The target is a diguanylate cyclase from Gammaproteobacteria, possibly a single domain of the enzyme.

Target sequence: MWPRAPAKNRFKRLQLLLIDIDNFKLVNDLYGHTAGDRLLVALSEMIRSALPDGAVAARLGGDEFAILLGRASNERILELGSALREQFHQAASQTFATPEAVTLSIGATLFDHPPTSLAALIEQGDTALYASKRGGRDSLRLVDRTLASSEPQRVR

Starting minibinder sequence: MSKKDRKKEFDIEIDMKYDNGEPKKVTILANFTDDNLIAFGKFLLEEMKEAKKNGVIGVNLKPDLDPDFDDDTIAEFKDILKKILKLFE

A model of the two together, with the target as the first chain:
Amino acid sequence: MWPRAPAKNRFKRLQLLLIDIDNFKLVNDLYGHTAGDRLLVALSEMIRSALPDGAVAARLGGDEFAILLGRASNERILELGSALREQFHQAASQTFATPEAVTLSIGATLFDHPPTSLAALIEQGDTALYASKRGGRDSLRLVDRTLASSEPQRVR
Amino acid sequence: MSKKDRKKEFDIEIDMKYDNGEPKKVTILANFTDDNLIAFGKFLLEEMKEAKKNGVIGVNLKPDLDPDFDDDTIAEFKDILKKILKLFE
């Protein structure tokens, strides 16, 4: 599966979530680094519990996470992103006095022809995540890079 | 359903060192069958070859494998990790 199929013109759909914790620095400043670390652990556990079959997740640094789905499923990634936002909001509401600032910005990207390197894949996925951050954070944005690509759209 | 088809927890911490650059740490987590673990190992080997071309000069690999992975699968995966480490010797 991981080695590329020889010279057959086959498309392999790929789905990517990029996830950032909104205002993570504020969490550390107000509640200390121990609270920030607990939040990162909680998010990692939520991601593992929600991973679909065949999915892989990564913590890329600080408060940035990725989920990669190796199978074609147009609705799976939006359900996953929405569930993670809801679960994270719930956890933040139970933990912090001002939970409305502690949210997730998520970019979802659908590929028919993903780039061959992981670094390029993440770079191309940044468009959707950046749209969430510029649009006011606390949202899920989709960029469809399949044959009929479209503008990022907000998913509640 | 066989034991090899059951999903088992997998974590690996990958520390990458760059010449005159800041080190980068990535933690991968997944729920894998035995076949998924081997496929991931092969994928990671190819990614580390590209990382070497792009300036990575050393790696440290810290896997955390569910003991329910088959012993032969664990051995094969660890052999792949040794190949990755050899890229940077």

All structures and binding outcomes described here are computed predictions, not measurements.

## Mutant 1: F10Y

F10, in the binder's first strand, only grazed target R48. In our computational screen, F10Y was predicted to weaken binding greatly. Tyrosine grazed R48 too, but packing shifted along the second strand: binder L29 traded target R48 for S44 and F65, while I28 and A30 lost their packing on target A58 and V56. The added hydroxyl may have disturbed how the strands sat. The starting design remained the current lead.

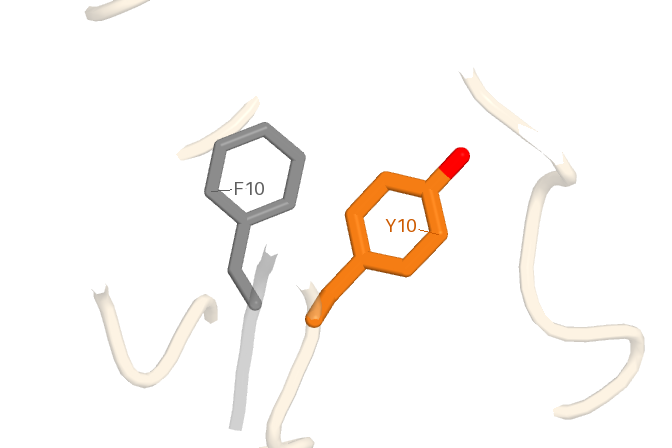
Close-up of F10Y, with the old side chain gray and the new one orange; target residues, blue in these views, are too distant to appear. These views use one predicted model apiece and draw its polar contacts as dashes; a bond that most other predictions lack is treated as absent in the text.

## Mutant 2: E9L/D11E

Both first-strand acids met target R48, E9 by packing and D11 through a salt bridge. With E9L/D11E in place, predicted binding was much weaker than for the current lead. E11 kept the bridge, but L9 hardly reached R48. Binder A30 and N31 each lost a hydrogen bond to that arginine, and L29 stopped packing on target A57. One or both mutations probably unsettled the network around R48.

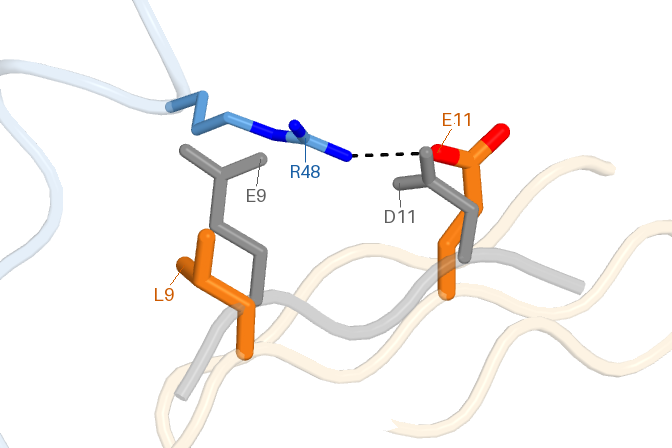
E9L/D11E beside target R48.

## Mutant 3: N31Y/E47Y

Binder N31, in the second strand, hydrogen-bonded to target R48, including its backbone, while E47 in the first helix brushed target T116, S117 and L118. N31Y/E47Y sent predicted binding far below that of the current lead. No reliable bound arrangement emerged. Either bulky ring could have been responsible.

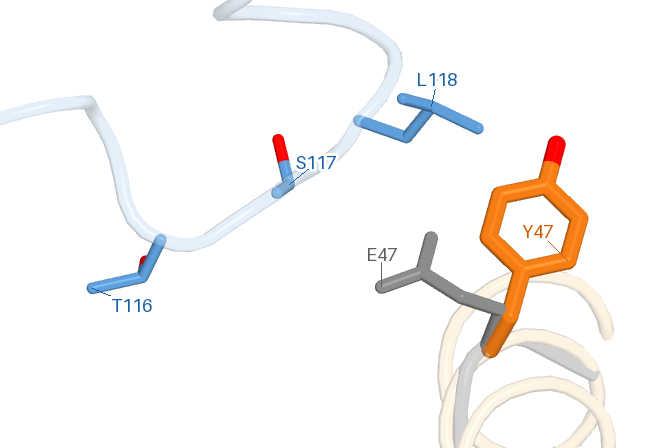
E47Y laid onto the earlier design's pose, with target T116, S117 and L118.

## Mutant 4: I28P

Second-strand I28 packed against target A58. With I28P, the binder was expected to grip the target far less well and could not be docked with confidence. Proline lacks an amide hydrogen and restricts the backbone, so it probably distorted the strand whose neighboring residues, T27 and L29, paired with target R59 and A57.

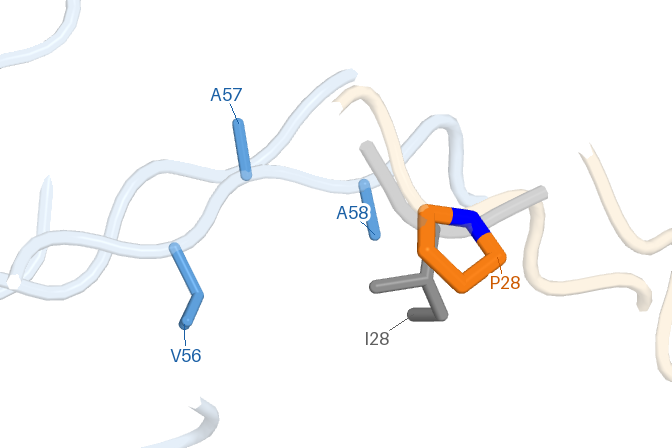
I28P with target V56, A57 and A58.

## Mutant 5: D11N/K25F

Binder D11 formed a salt bridge with target R48, and second-strand K25 lightly touched target R59, L60 and G61. The screen predicted that D11N/K25F would weaken binding. N11 offered R48 only a neutral hydrogen bond, and binder I28 lost its packing on target A58. New hydrogen bonds from the backbones of F25 and F10, to target G61 and R48 respectively, did not compensate. Losing the charge pair was a plausible cause, although the mutations were not separated.

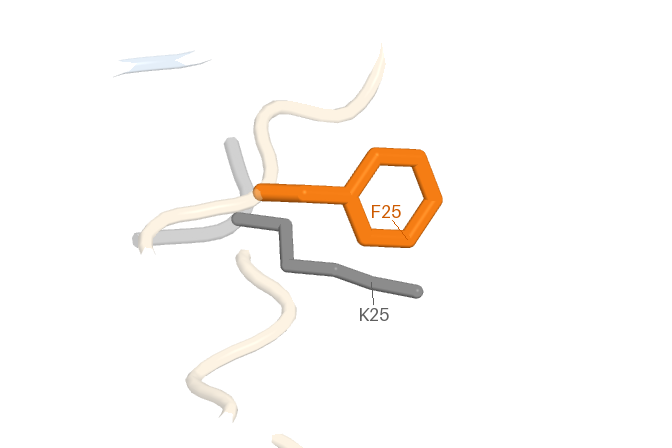
Close-up of K25F, with no target residue near enough to draw.

## Mutant 6: A30L

Second-strand A30 packed on target V56 and hydrogen-bonded through its backbone to target R48. With A30L in place, modeled binding was far weaker than for the current lead, and the binder's placement became uncertain. Alanine's methyl group probably filled a space too tight for leucine.

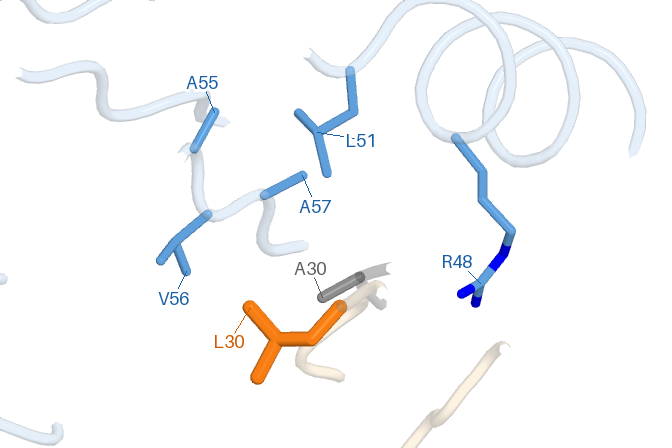
A30L among target R48, L51, A55, V56 and A57.

## Mutant 7: K42Y/E47Q

In the binder's first helix, K42 had no stable target contact and E47 only skimmed target T116 to L118. K42Y/E47Q raised predicted binding above that of the current lead. Q47 hydrogen-bonded to the backbones of target T116 and L118 and packed on L118, as binder F43 now did, although I28 lost contact with target A58. Y42 made no lasting contact.

Unlike glutamate, glutamine can donate hydrogen bonds to backbone carbonyls, which may explain the gain, but neither mutation was tested alone. This mutant became the current lead.

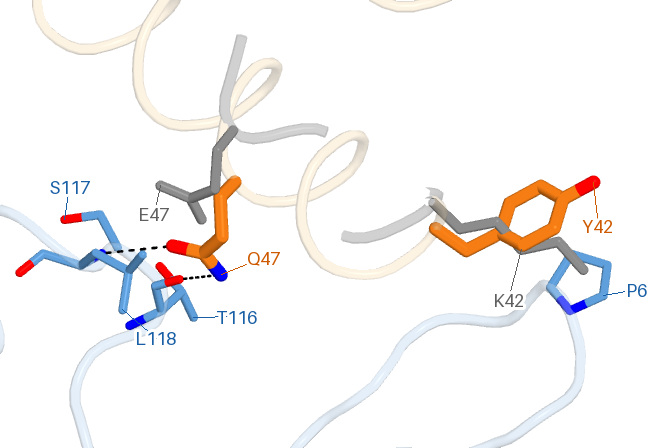
K42Y/E47Q with target P6, T116, S117 and L118.

## Mutant 8: T27E

Second-strand T27 shared a backbone hydrogen bond with target R59. With T27E, the binder was predicted to grip about as well as the current lead. Glutamate kept that bond and added packing and a salt bridge with R59. The cost of stripping water from the charges may have offset their attraction, and the mutation was not kept.

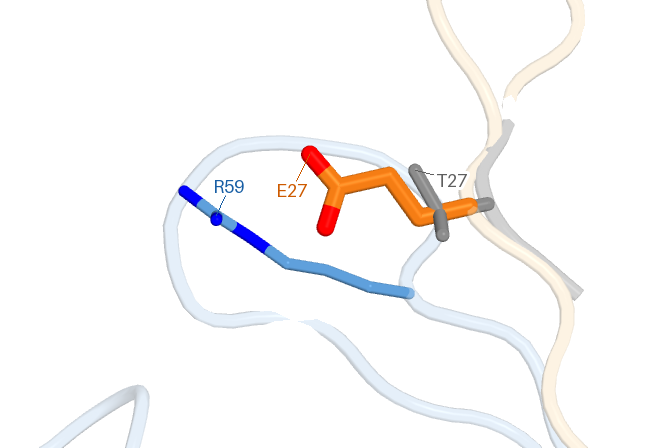
T27E beside target R59.

## Mutant 9: A39D

A39, in the binder's first helix, packed on target R4. In the screen, A39D was predicted to leave binding essentially unchanged. Aspartate retained the packing and formed a salt bridge with R4, while binder F43 gained contact with target P3. A charge pair with this possibly mobile terminal loop seemed to be worth little, so alanine stayed.

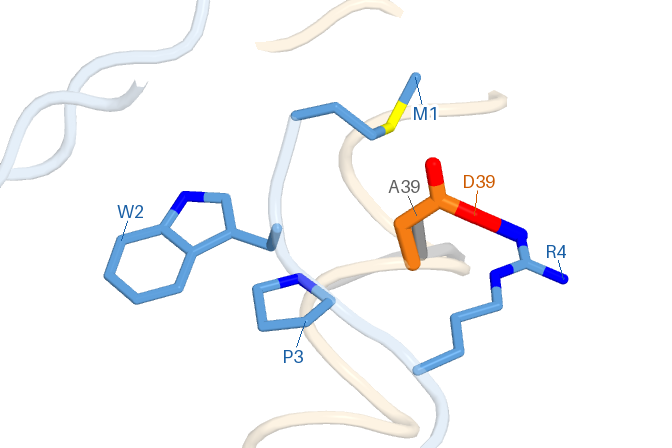
A39D with target M1, W2, P3 and R4.

## Mutant 10: A30W

Binder A30 lay against target V56, with its backbone bonded to target R48. With A30W in place, computed binding was much weaker than for the current lead, and no dependable complex was obtained. As with leucine, the likely explanation was too little room for a large side chain where the strands met.

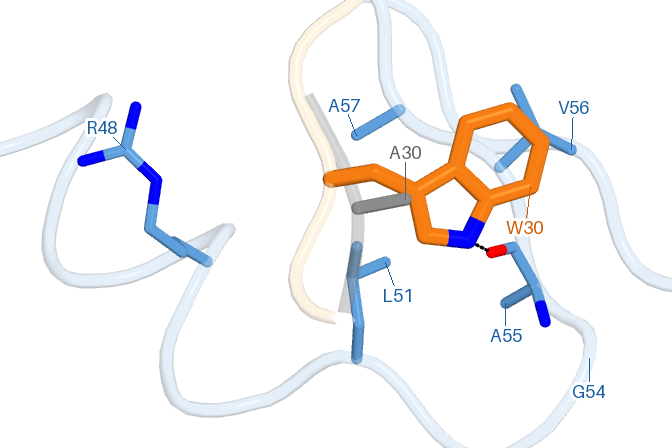
A30W among target R48, L51, G54, A55, V56 and A57.

## Mutant 11: N31D/N54Y

Binder N31 hydrogen-bonded to the backbone of target R48, whereas N54 in the first helix had no persistent target contact. N31D/N54Y brought predicted binding sharply down from the current lead and left the binding position unresolved. Aspartate cannot replace asparagine as a donor to a backbone carbonyl, which may have mattered, but an effect of N54Y could not be excluded.

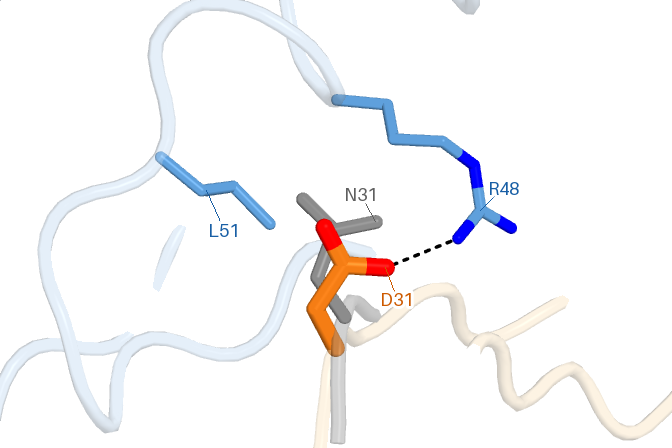
N31D with target R48 and L51.

## Mutant 12: N36Q

N36, early in the binder's first helix, made only glancing contact with target M1. With N36Q, the binder was predicted to grip the target better. Q36 hydrogen-bonded to target D53, and binder N31 regained a hydrogen bond to target R48. The extra methylene group probably brought the amide within reach of D53. This mutant became the current lead.

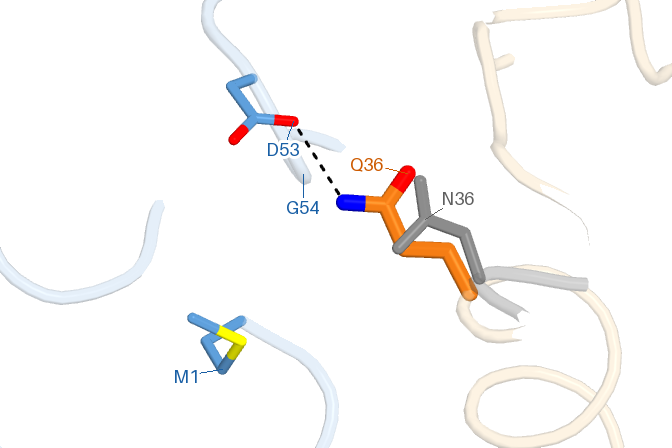
N36Q with target M1, D53 and G54.

## Mutant 13: Q36E

Binder Q36 now supplied a hydrogen bond to target D53. Our screen predicted that Q36E would weaken binding. Glutamate held no consistent target contact. It has the same reach as glutamine, but it cannot donate that bond and would be expected to repel aspartate. The position thus appeared to need both length and a donor, and Q36 was retained.

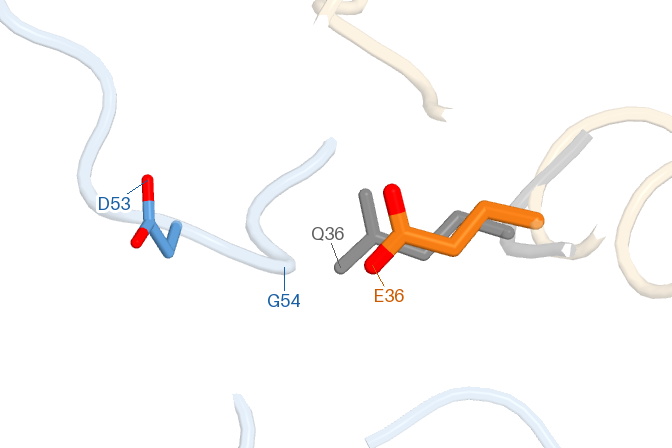
Q36E with target D53 and G54.

## Mutant 14: L29F

Second-strand L29 packed on target R48 and A57 and paired with the A57 backbone. With L29F in place, predicted binding was stronger than for the current lead. Phenylalanine preserved these contacts and extended to target S44, I47 and A58, probably filling the space between the target's helix and strand more completely.

Elsewhere, binder D35 gained a salt bridge to target R4, and Y42 packed on target P6. Binder N31 lost one hydrogen bond to R48, and F40 lost its packing on target W2. This mutant became the current lead.

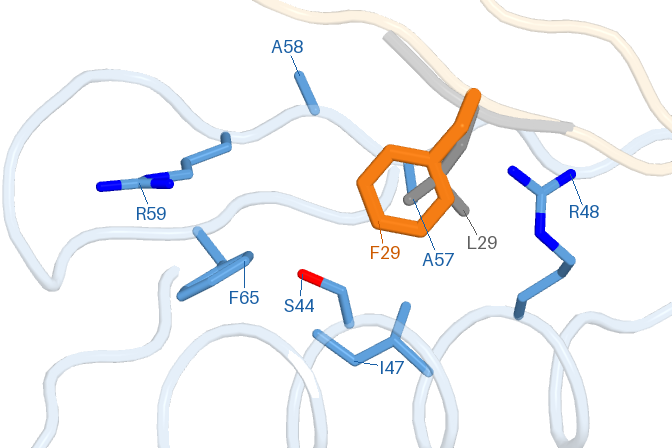
L29F among target S44, I47, R48, A57, A58, R59 and F65.

## Mutant 15: Q47F/E50R

In the binder's first helix, Q47 bonded to the backbones of target T116 and L118 and packed on L118, while E50 rested on target S117. Q47F/E50R lowered predicted binding steeply relative to the current lead. F47 packed on S117 and L118 without the hydrogen bonds, and R50 packed on T116. Binder F43 lost contact with L118, and I38 with target R4. Packing seemed a poor substitute for the amide's bonds, though E50R may also have contributed.

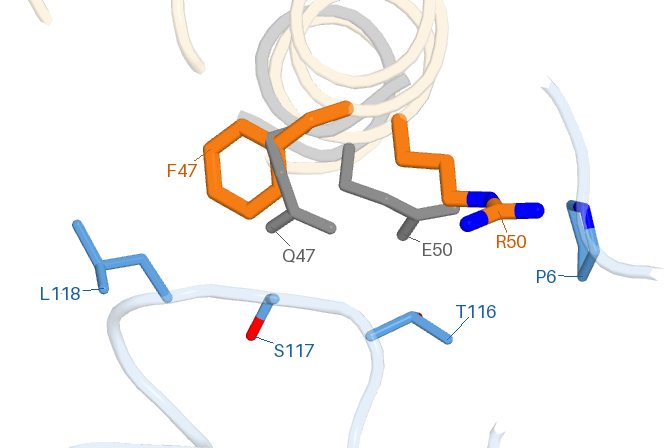
Q47F/E50R with target P6, T116, S117 and L118.

## Mutant 16: A39F

In the current lead, binder A39 packed on target W2 and P3. With A39F, the expected grip on the target was about the same. The ring packed on target R4 and P6 instead, exchanging one set of contacts for another. Together with A39D, this suggested a tolerant position, and alanine again stayed.

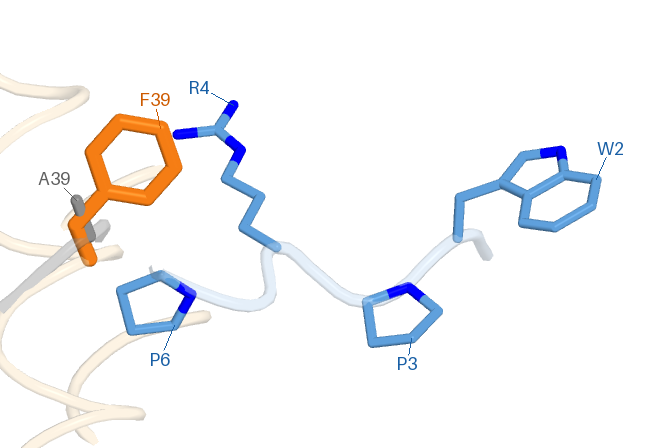
A39F with target W2, P3, R4 and P6.

## Mutant 17: N31Q

Binder N31 packed on target R48 and hydrogen-bonded to its backbone. In the computational screen, N31Q was predicted to weaken binding. Glutamine scarcely contacted R48, binder A30 lost its bond to that residue, and F29 lost its packing on target S44. Binder E9 switched from packing on R48 to a salt bridge. The longer side chain probably misplaced the amide, so N31 was kept.

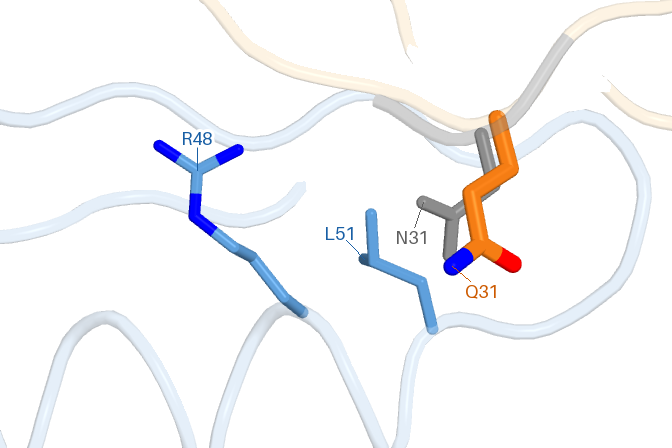
N31Q with target R48 and L51.

## Mutant 18: N31Y

This mutation replaced the same asparagine, packed against target R48 and bonded to its backbone, with an aromatic residue. With N31Y in place, modeled binding was weaker than for the current lead. Tyrosine packed on R48 but made no hydrogen bond, and the contacts of binder E9, F29 and A30 changed just as with glutamine. A short, neutral amide appeared to fit best, and the current lead stood.

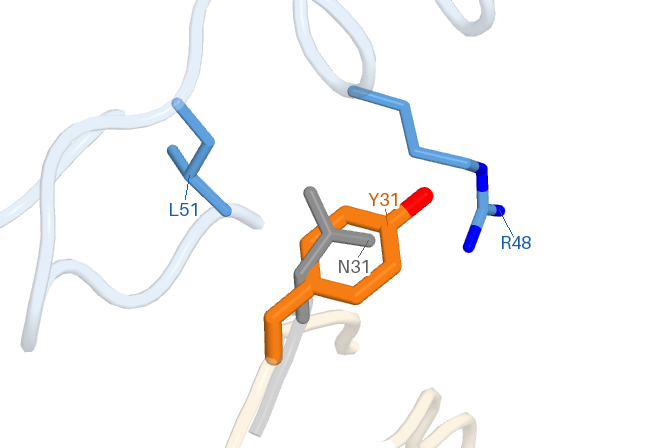
N31Y with target R48 and L51.

## The resulting design

The best design overall carried L29F/N36Q/K42Y/E47Q. Its interface was modeled with confidence, and its predicted binding was far stronger than that of the starting design.

Final sequence: MSKKDRKKEFDIEIDMKYDNGEPKKVTIFANFTDDQLIAFGYFLLEQMKEAKKNGVIGVNLKPDLDPDFDDDTIAEFKDILKKILKLFE

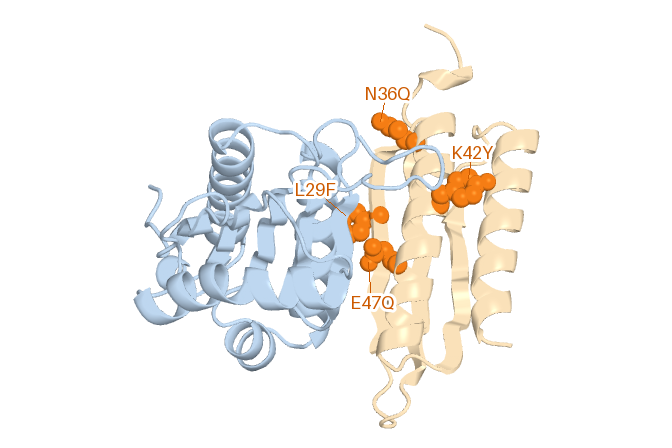
The final complex, with the target pale blue, the binder pale orange and side chains that differ from the start shown as orange spheres.

The predictions favored a binder strand paired with target A57 and R59, with an aromatic residue at binder position 29 reaching target S44 and I47. Beside it, they favored a small residue at 30 and asparagine at 31, both bonded to target R48. The first-strand acids E9 and D11 also engaged this arginine and were best left in place, although they were changed only in double mutants.

Along the binder's helix, the models favored glutamine at 36 for target D53 and, on less direct evidence, glutamine at 47 for the backbone of T116 and L118. Aromatic residues at binder positions 42 and 43 packed on the target's N-terminal loop, with F43 also reaching L118. Extra salt bridges from positions 27 and 39 brought no predicted gain. The changes to avoid were tyrosine at 10, proline at 28, bulk at 30, replacement of N31 and a negative charge at 36.